Side-chain changes in a minibinder for a putative cobalamin binding protein

The starting design is an 89-residue helical minibinder, modelled against a putative cobalamin binding protein from Ignavibacteriota, or possibly one domain of it.

Target: MNYSFDENFYLTQLANCIERGKVNSSSKIPADMIGQPGVEEYLSELLAQNIPPKTILDNALLIGMNRVGEKFRDGKIFIPDVLIAAKAMNAAMEILRPYIVKGDLKLKGKIILATVKGDLHNIGKNLVRMVLEGGGWEVIDLGIDVSSEKIIDTLNKNDVKAVGLSALLTTTMLNMKEIVWDIKNNFPLIPVAVGGAPLNQKFADEIKADLYSPDPQGMLDYLNKNFCLN

Starting design: MEYIRKFAKKVLGDKELDEEELFEAFRIITYELMKYVKENPDISYEEVEEIAKELVKLMKEHFEDLDKDEYKDIMLMQYLMSFDYGRRF

Computed backbone of the complex, before any changes:
């Protein structure tokens, strides 16, 4: 008796491997999954069975990353857990890269990320970049100490869906107001998300940012909800 | 803070780590540091800051490219924030 391929089982296992950071059968982590299949094995089999790359992305990879984001927002896991999942997601995206290059899978759009002028911290921005790239977005990372002029120049040269700004210092979060104002004056339809430890929802409202995100998953969730690209 | 230093050295071992091993070590050490802060409510931020810098330095001894991918900054940030997370729980 021949058994049919169980697509739902493979999608479910792939999502779990993303969430747990199990890259392949040789991975030493997580310890309770040693010797088990990982992202590479489940993803490769789904592709070999002609499951569409977009189905795999939407119904396994992004499901796994969303679970990580929810747990992170809830304080159940921390930055190392997010990095481990993001690494597994990046491995999956590398396998999907030929399908992106051929046009069989389209990325969702371009996002600018920057740390505001006077702030030299990359920490939150780099984590957000990894999460957004894992979520199927193309990231234009302008780096640290970024002026509104550089952001506006980049917006003029590229079709960008949103801008993400971070600050870690209280003094540099105040510079954020001027930068958000400049962006909104020049590109009133481009949403601007803000984040970083000293920020809160009240401050984001006062400077007229379109989104306050206390964590990198909030930025990804906003983009997915508002641009309807799944 | 000698406990956390000894714990981290044990987790890291004596070998160069690959990226996967580095991230797992980062996770294990982070959770132990938060637990330690919770169990030692008299610890100062300055003491946590000192150990956070030592932990990053120790991890750099086991992963040559720590600066190259901004991992140093990410790990330092998490170790520093373990002071706040440990006191909240």
């Amino acid at each position: 008796m021949n058994y049919s391929f169980d697509e739902n089982f493979y999608l479910t296992q792939l999502a779990n491997c993303i969430e747990r950071g199990k890259v392949n059968s040789s991975s030493k982590i997580p310890a309770d999954m040693i010797g088990q299949p990982g992202v590479e094995e489940y993803l490769s089999e789904l592709l070999a069975q002609n499951i569409p790359p977009k189905t795999i992305l939407d119904n396994a990879l992004l499901i796994g990353m969303n679970r990580v984001g929810e747990k992170f927002r809830d304080g159940k896991i921390f930055i190392p857990d997010v990095l481990i999942a993001a690494k597994a997601m990046n491995a999956a995206m590398e396998i999907l890269r030929p399908y992106i290059v051929k046009g069989d899978l389209k990325l969702k759009g371009k996002i600018i990320l920057a740390t505001v002028k006077g702030d030299l911290h990359n920490i939150g921005k780099n984590l957000v970049r990894m999460v957004l790239e894992g979520g199927g977005w193309e990231v234009i990372d302008l780096g640290i100490d970024v002026s509104s002029e550089k952001i506006i120049d980049t917006l003029n040269k590229n079709d960008v869906k949103a801008v993400g700004l971070s600050a870690l210092l209280t003094t540099t979060m105040l510079n954020m107001k001027e930068i958000v104002w400049d962006i909104k004056n020049n590109f009133p339809l481009i949403p601007v998300a803000v984040g970083g430890a000293p920020l809160n929802q009240k401050f984001a409202d006062e400077i007229k940012a379109d989104l306050y995100s206390p964590d990198p998953q909030g930025m990804l969730d906003y983009l997915n909800k508002n641009f309807c690209l799944n | 803070m000698e406990y956390i230093r000894k714990f981290a050295k044990k987790v890291l071992g004596d070998k160069e780590l690959d990226e996967e091993e580095l991230f797992e070590a980062f996770r294990i050490i982070t959770y132990e540091l938060m637990k330690y802060v919770k169990e030692n409510p008299d610890i100062s931020y300055e003491e946590v800051e000192e150990i956070a810098k030592e932990l990053v330095k120790l991890m750099k001894e086991h992963f040559e490219d720590l600066d190259k991918d901004e991992y140093k900054d990410i790990m330092l940030m998490q170790y520093l924030m373990s002071f706040d997370y440990g006191r909240r729980f």

The binder rests on its second and fourth helices. The second runs from the target's S27–I29 loop across the largely nonpolar patch between F78 and I84, while the fourth meets the target's F78–P80, I123 and N126. All structures and binding outcomes here are computer predictions, not measurements. Each candidate adds mutations to the incumbent, the best design so far, and is compared with it.

(1) The first candidate changes E to F at position 24, which lies against the target's I29, and Y to F at position 85, against the target's F78. It ranks far lower. No reliable pose emerges, so the loss cannot be traced to either site.

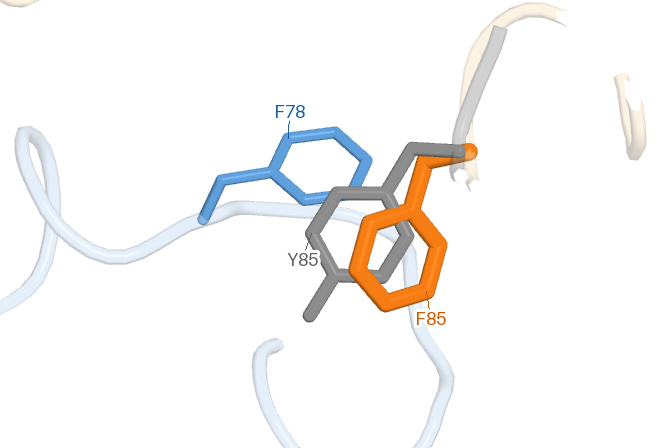
Y to F at position 85 beside the target's F78, with the old side chain gray, the new one orange and target residues blue. Each close-up shows one of several predicted models, with close polar atoms joined by dashes; the discussion ignores those that don't recur across predictions.

(2) Next come F to I at position 23, Y to W at 31 and Q to R at 78. The old residues meet, respectively, the target's L83, I84 and K87; its F78 and D81; and its I79 and P80, with a hydrogen bond to the I79 backbone. The predicted effect is negative. The pose shifts, and although the tryptophan keeps tyrosine's hydrogen bond to D81, the isoleucine leaves L83 and the arginine finds no stable partner. Losing the backbone bond may contribute.

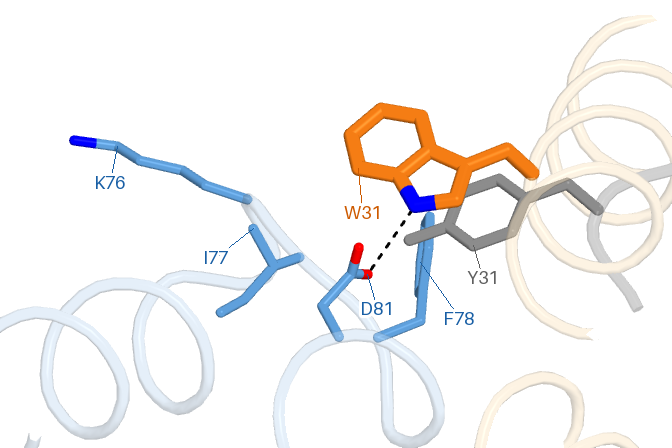
Y to W at position 31, with the target's I77, F78 and D81.

(3) E to K at position 21 replaces a salt-bridge partner of the target's K28. It accompanies F to W at 23 and F to Y at 26, whose rings cover the target's I79, P80, L83, I84 and K87. The candidate scores far below the incumbent. Its placement is uncertain, though repulsion between the lysines is plausible.

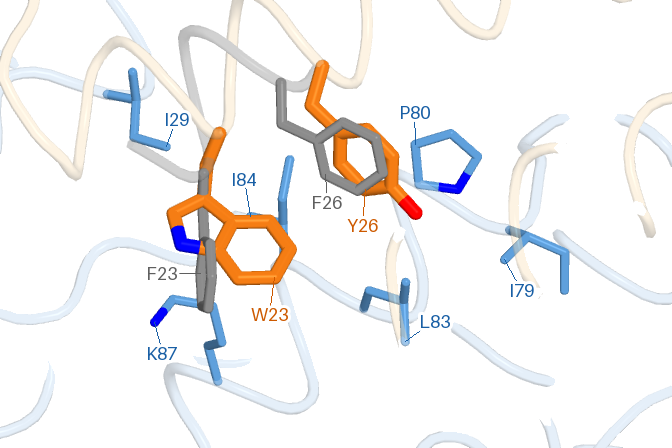
F to W at position 23 and F to Y at 26, with the target's P80, L83 and I84.

(4) Here Y to H at position 31, by the target's F78 and D81, joins Y to K at 45, off the interface, and E to M at 70, which hydrogen-bonds to the target's N126. This candidate ranks higher, and all three mutations carry forward. Histidine keeps the D81 bond and adds the target's I77, while methionine touches N126 without bonding. The binder's F26 and Y85 lose some packing. The smaller polar ring may suit its site, but no mutation is isolated and the contacts do not clearly explain the gain.

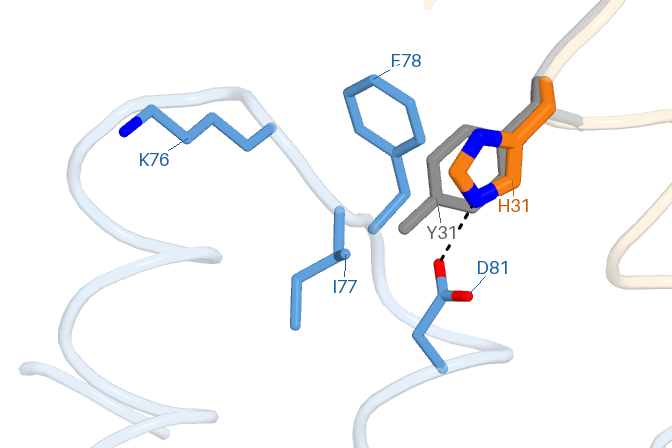
Y to H at position 31, with the target's I77, F78 and D81.

(5) The mutations are F to W at position 23, now against the target's I84 and K87; F to V at 26, against P80; and R to S at 27, across P80, D81 and I84. Together they are expected to hurt. In a shifted pose, tryptophan meets L83 and I84, and valine retains P80. Serine hydrogen-bonds to D81 but loses arginine's packing, probably because it is so short.

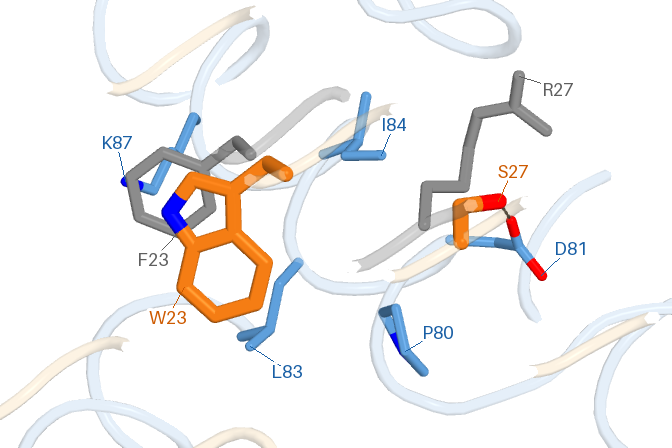
F to W at position 23 and R to S at 27, with the target's P80, D81 and I84.

(6) This candidate combines E to L at position 24, Y to D at 71 and M to Y at 77. The originals touch the target's I29, K87 (only faintly) and I123, respectively. The predicted effect is strongly negative. With no dependable pose, the cause stays open.

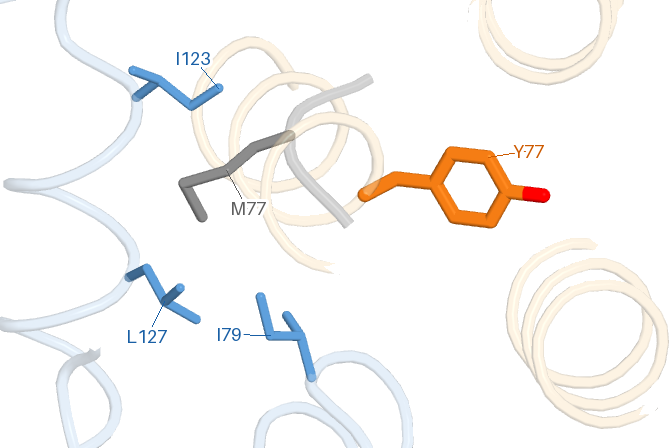
M to Y at position 77, with the target's I79, I123 and L127.

(7) E to R at position 20 alters a residue that lines the target's S27–I29 loop and hydrogen-bonds to the K28 backbone. With it come F to L at 26, on the target's P80, and F to Y at 89, on its D74 and G75. The result ranks far lower. Leucine keeps P80, tyrosine only grazes the target, and arginine loses the loop. As the binder shifts, its D18 and E21 lose their salt bridges to K28, suggesting that added positive charge is unwelcome there.

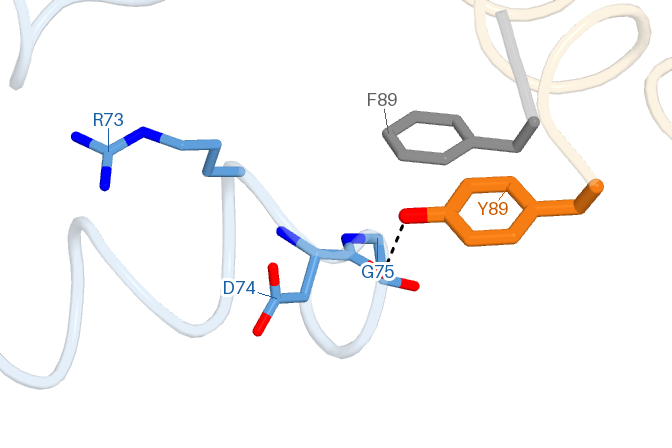
F to Y at position 89, with the target's R73, D74 and G75.

(8) Three mutations fall on the second helix: E to T at position 20, at the target's K28 loop; F to E at 26, on its P80; and R to L at 27, over P80, D81 and I84. They are expected to hurt badly. The model cannot place the binder with confidence, but swapping a positive charge for a negative one near D81 is a possible cause.

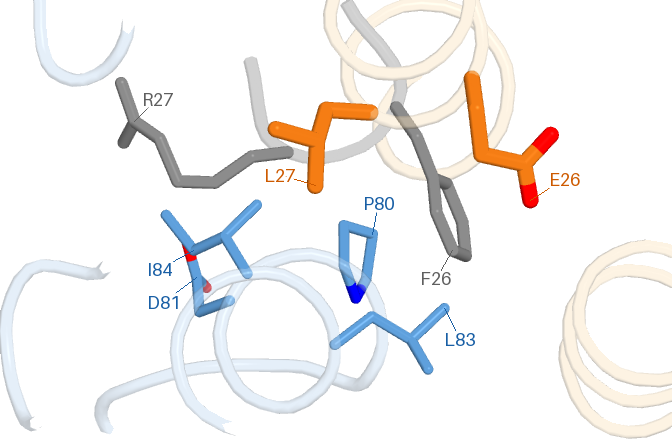
R to L at position 27 and F to E at 26, with the target's P80, D81 and I84.

(9) E to Y at position 21, F to I at 26 and M to F at 34 replace residues that touch the target's K28, P80 and F78, respectively. The candidate scores below the incumbent. All those contacts survive, and tyrosine adds the target's I29. The salt bridge to K28 is gone, however, and extra packing may not compensate.

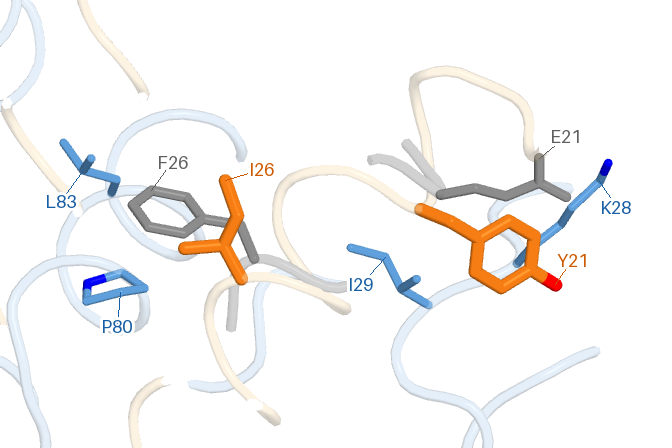
E to Y at position 21 and F to I at 26, with the target's K28, I29 and P80.

(10) The next set is E to Y at position 20, on the target's S27–I29 loop; F to L at 23, on its I84 and K87; and R to W at 27, on P80, D81 and I84. It ranks far lower. The pose moves, and tyrosine lacks the K28 backbone bond. Leucine adds L83, and tryptophan hydrogen-bonds to D81 while the binder's H31 loses that residue. The bulky rings may dislodge the helix.

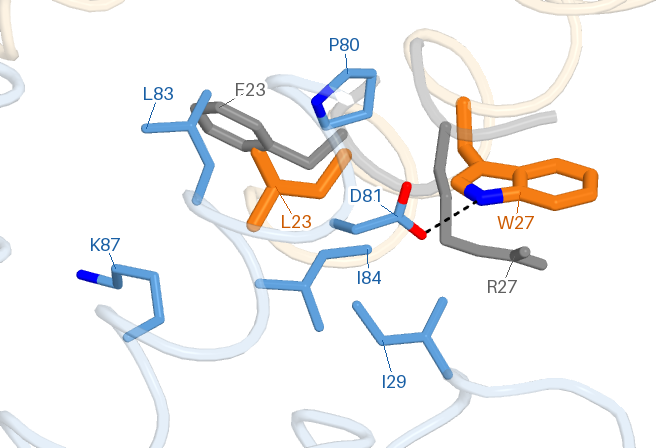
R to W at position 27 and F to L at 23, with the target's P80, D81, L83 and I84.

(11) I to V at position 51, away from the target, is paired with D to E at 73, against the target's I123. The predicted effect is positive, and the pair enters the incumbent. Glutamate hydrogen-bonds to the target's H121 and touches I123 and G124, while the binder's I74 gains the target's P80 and L83. One extra methylene probably brings the carboxylate within reach of H121, although the valine could also contribute.

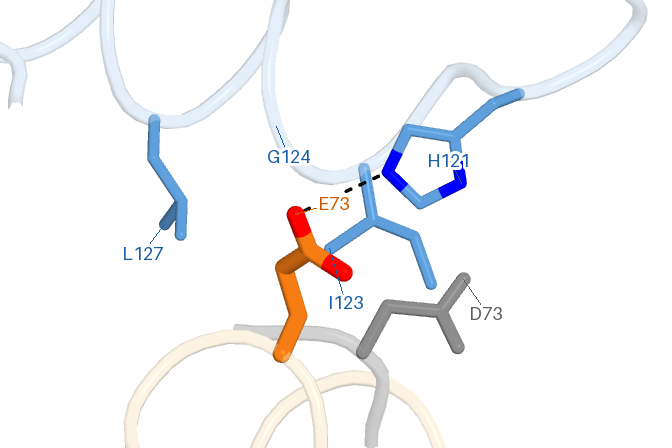
D to E at position 73, with the target's H121, I123 and G124.

(12) Two methionines change: M to E at position 77, now against the target's L127 and P216, and M to Y at 81, against its F72 and D215. This candidate ranks lower. Glutamate merely brushes the target's I123, and tyrosine makes no lasting contact. Flexible, nonpolar chains seem to fit here better than a charge or a large ring.

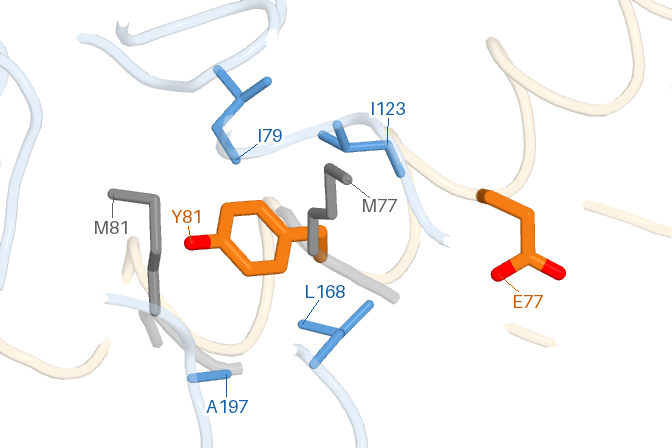
M to Y at position 81 and M to E at 77, with the target's I79, I123 and A197.

(13) E to F at position 20, R to H at 27 and T to Y at 30 come together. The glutamate holds the target's K28 loop, the arginine now forms a salt bridge with its D81, and the threonine sits on its F78 and P80. The candidate scores far below the incumbent. No trustworthy pose is found; lost polar contacts and crowding are both possible.

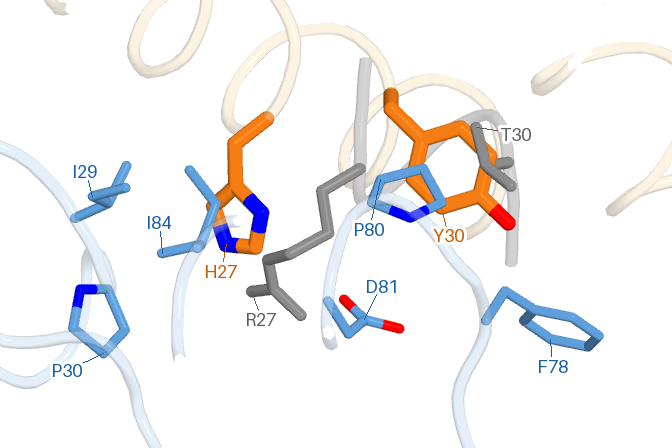
R to H at position 27 and T to Y at 30, with the target's F78, P80 and D81.

(14) R to M at position 27, on the target's P80 and D81, accompanies L to M at 76, which scarcely reaches the target's A197. The predicted effect is large and negative. The pose is unresolved, but since the other change is conservative and peripheral, loss of the D81 salt bridge is the likelier cause.

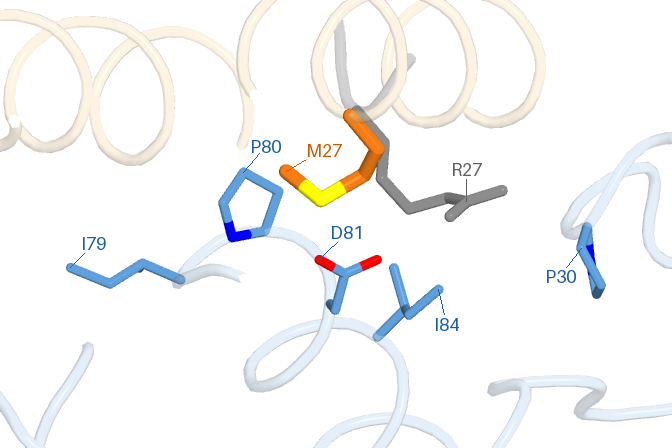
R to M at position 27, with the target's P80, D81 and I84.

(15) This candidate has F to L at position 26, on the target's P80; M to I at 81, on its F72 and D215; and F to N at 89, now clear of the target. It ranks lower. Leucine keeps P80, asparagine stays unengaged, and isoleucine trades F72 for I79, perhaps for lack of reach. The binder's F23 also slips from the target's I29 and P80.

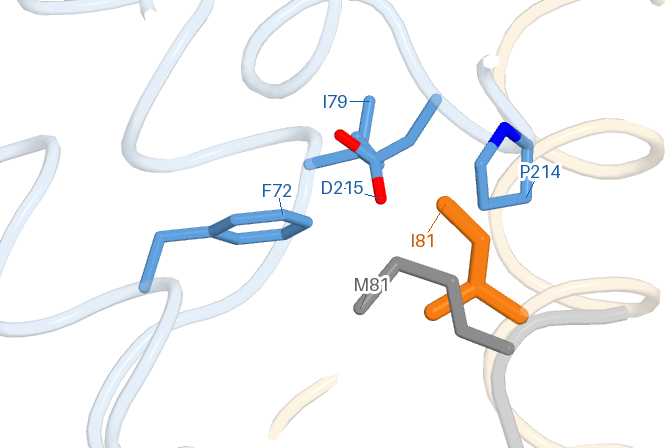
M to I at position 81, with the target's F72, I79 and D215.

(16) E to D at position 20 shortens the residue on the target's K28 loop, E to A at 73 trims the partner of its H121, and R to Y at 88 alters a residue outside the interface. The combination is expected to hurt greatly. The binder shifts, aspartate exchanges the K28 backbone bond for a salt bridge with the target's K87, and alanine and tyrosine touch nothing steadily. Length, as well as charge, appears to matter at position 20.

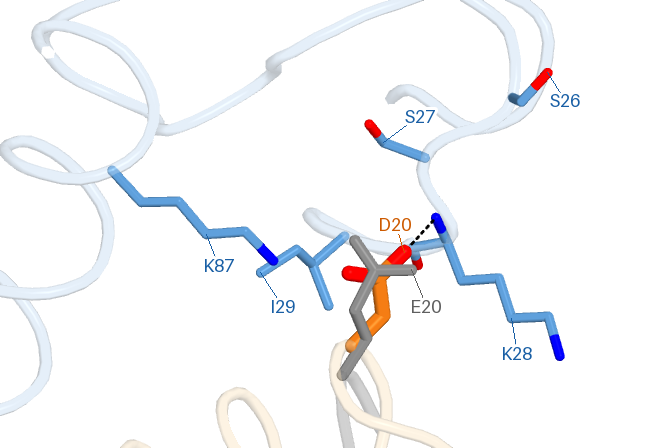
E to D at position 20, with the target's K28, I29 and K87.

(17) The mutations are E to R at position 21, paired with the target's K28; I to M at 74, on its I79, P80 and L83; and M to Y at 81, on its F72 and D215. The candidate scores far below the incumbent. In the altered pose, arginine faces K28, methionine retains only L83 and tyrosine only F72. Repulsion and thinner packing probably combine.

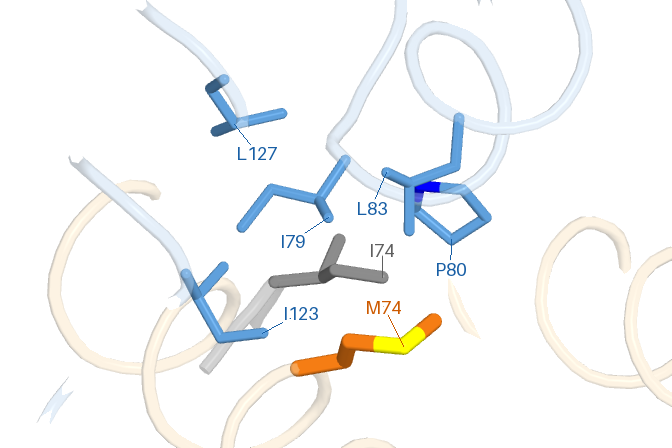
I to M at position 74, with the target's I79, P80 and L83.

The best design is candidate 11, which ranks far higher than the start and has a confidently predicted interface. It carries Y to H at position 31, Y to K at 45, I to V at 51, E to M at 70 and D to E at 73.

Final design: MEYIRKFAKKVLGDKELDEEELFEAFRIITHELMKYVKENPDISKEEVEEVAKELVKLMKEHFEDLDKDMYKEIMLMQYLMSFDYGRRF

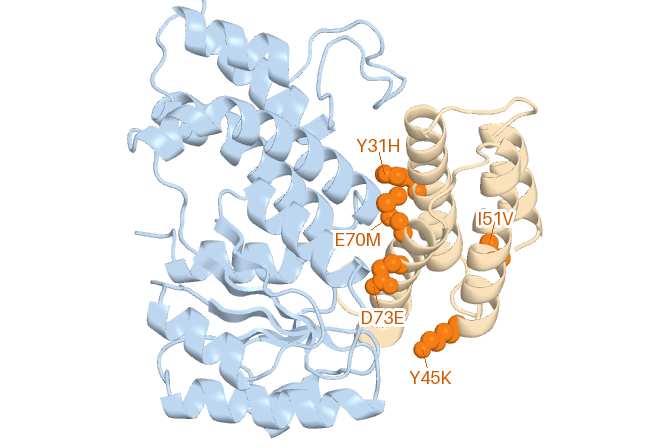
The final complex, with the target pale blue, the binder pale orange and side chains that differ from the start as orange spheres.

Because mutations always come in groups, preferences at single positions remain inferences. The predictions favor acidic binder residues at 18, 20 and 21 around the target's K28, with glutamate at 20 reaching its backbone. They favor arginine at 27 and histidine at 31 for the target's D81, glutamine at 78 for its I79 backbone, and glutamate at 73 for its H121. Between these polar anchors, the binder's F23, F26, T30, M34 and I74 cover the patch around the target's P80, while methionines at 77 and 81 extend the packing toward its L127 and F72. The changes to avoid, by these predictions, are positive charge near K28, replacement of the arginine at 27, shortened glutamates at 20 and 73, and large rings in place of the acidic residues or the interface methionines.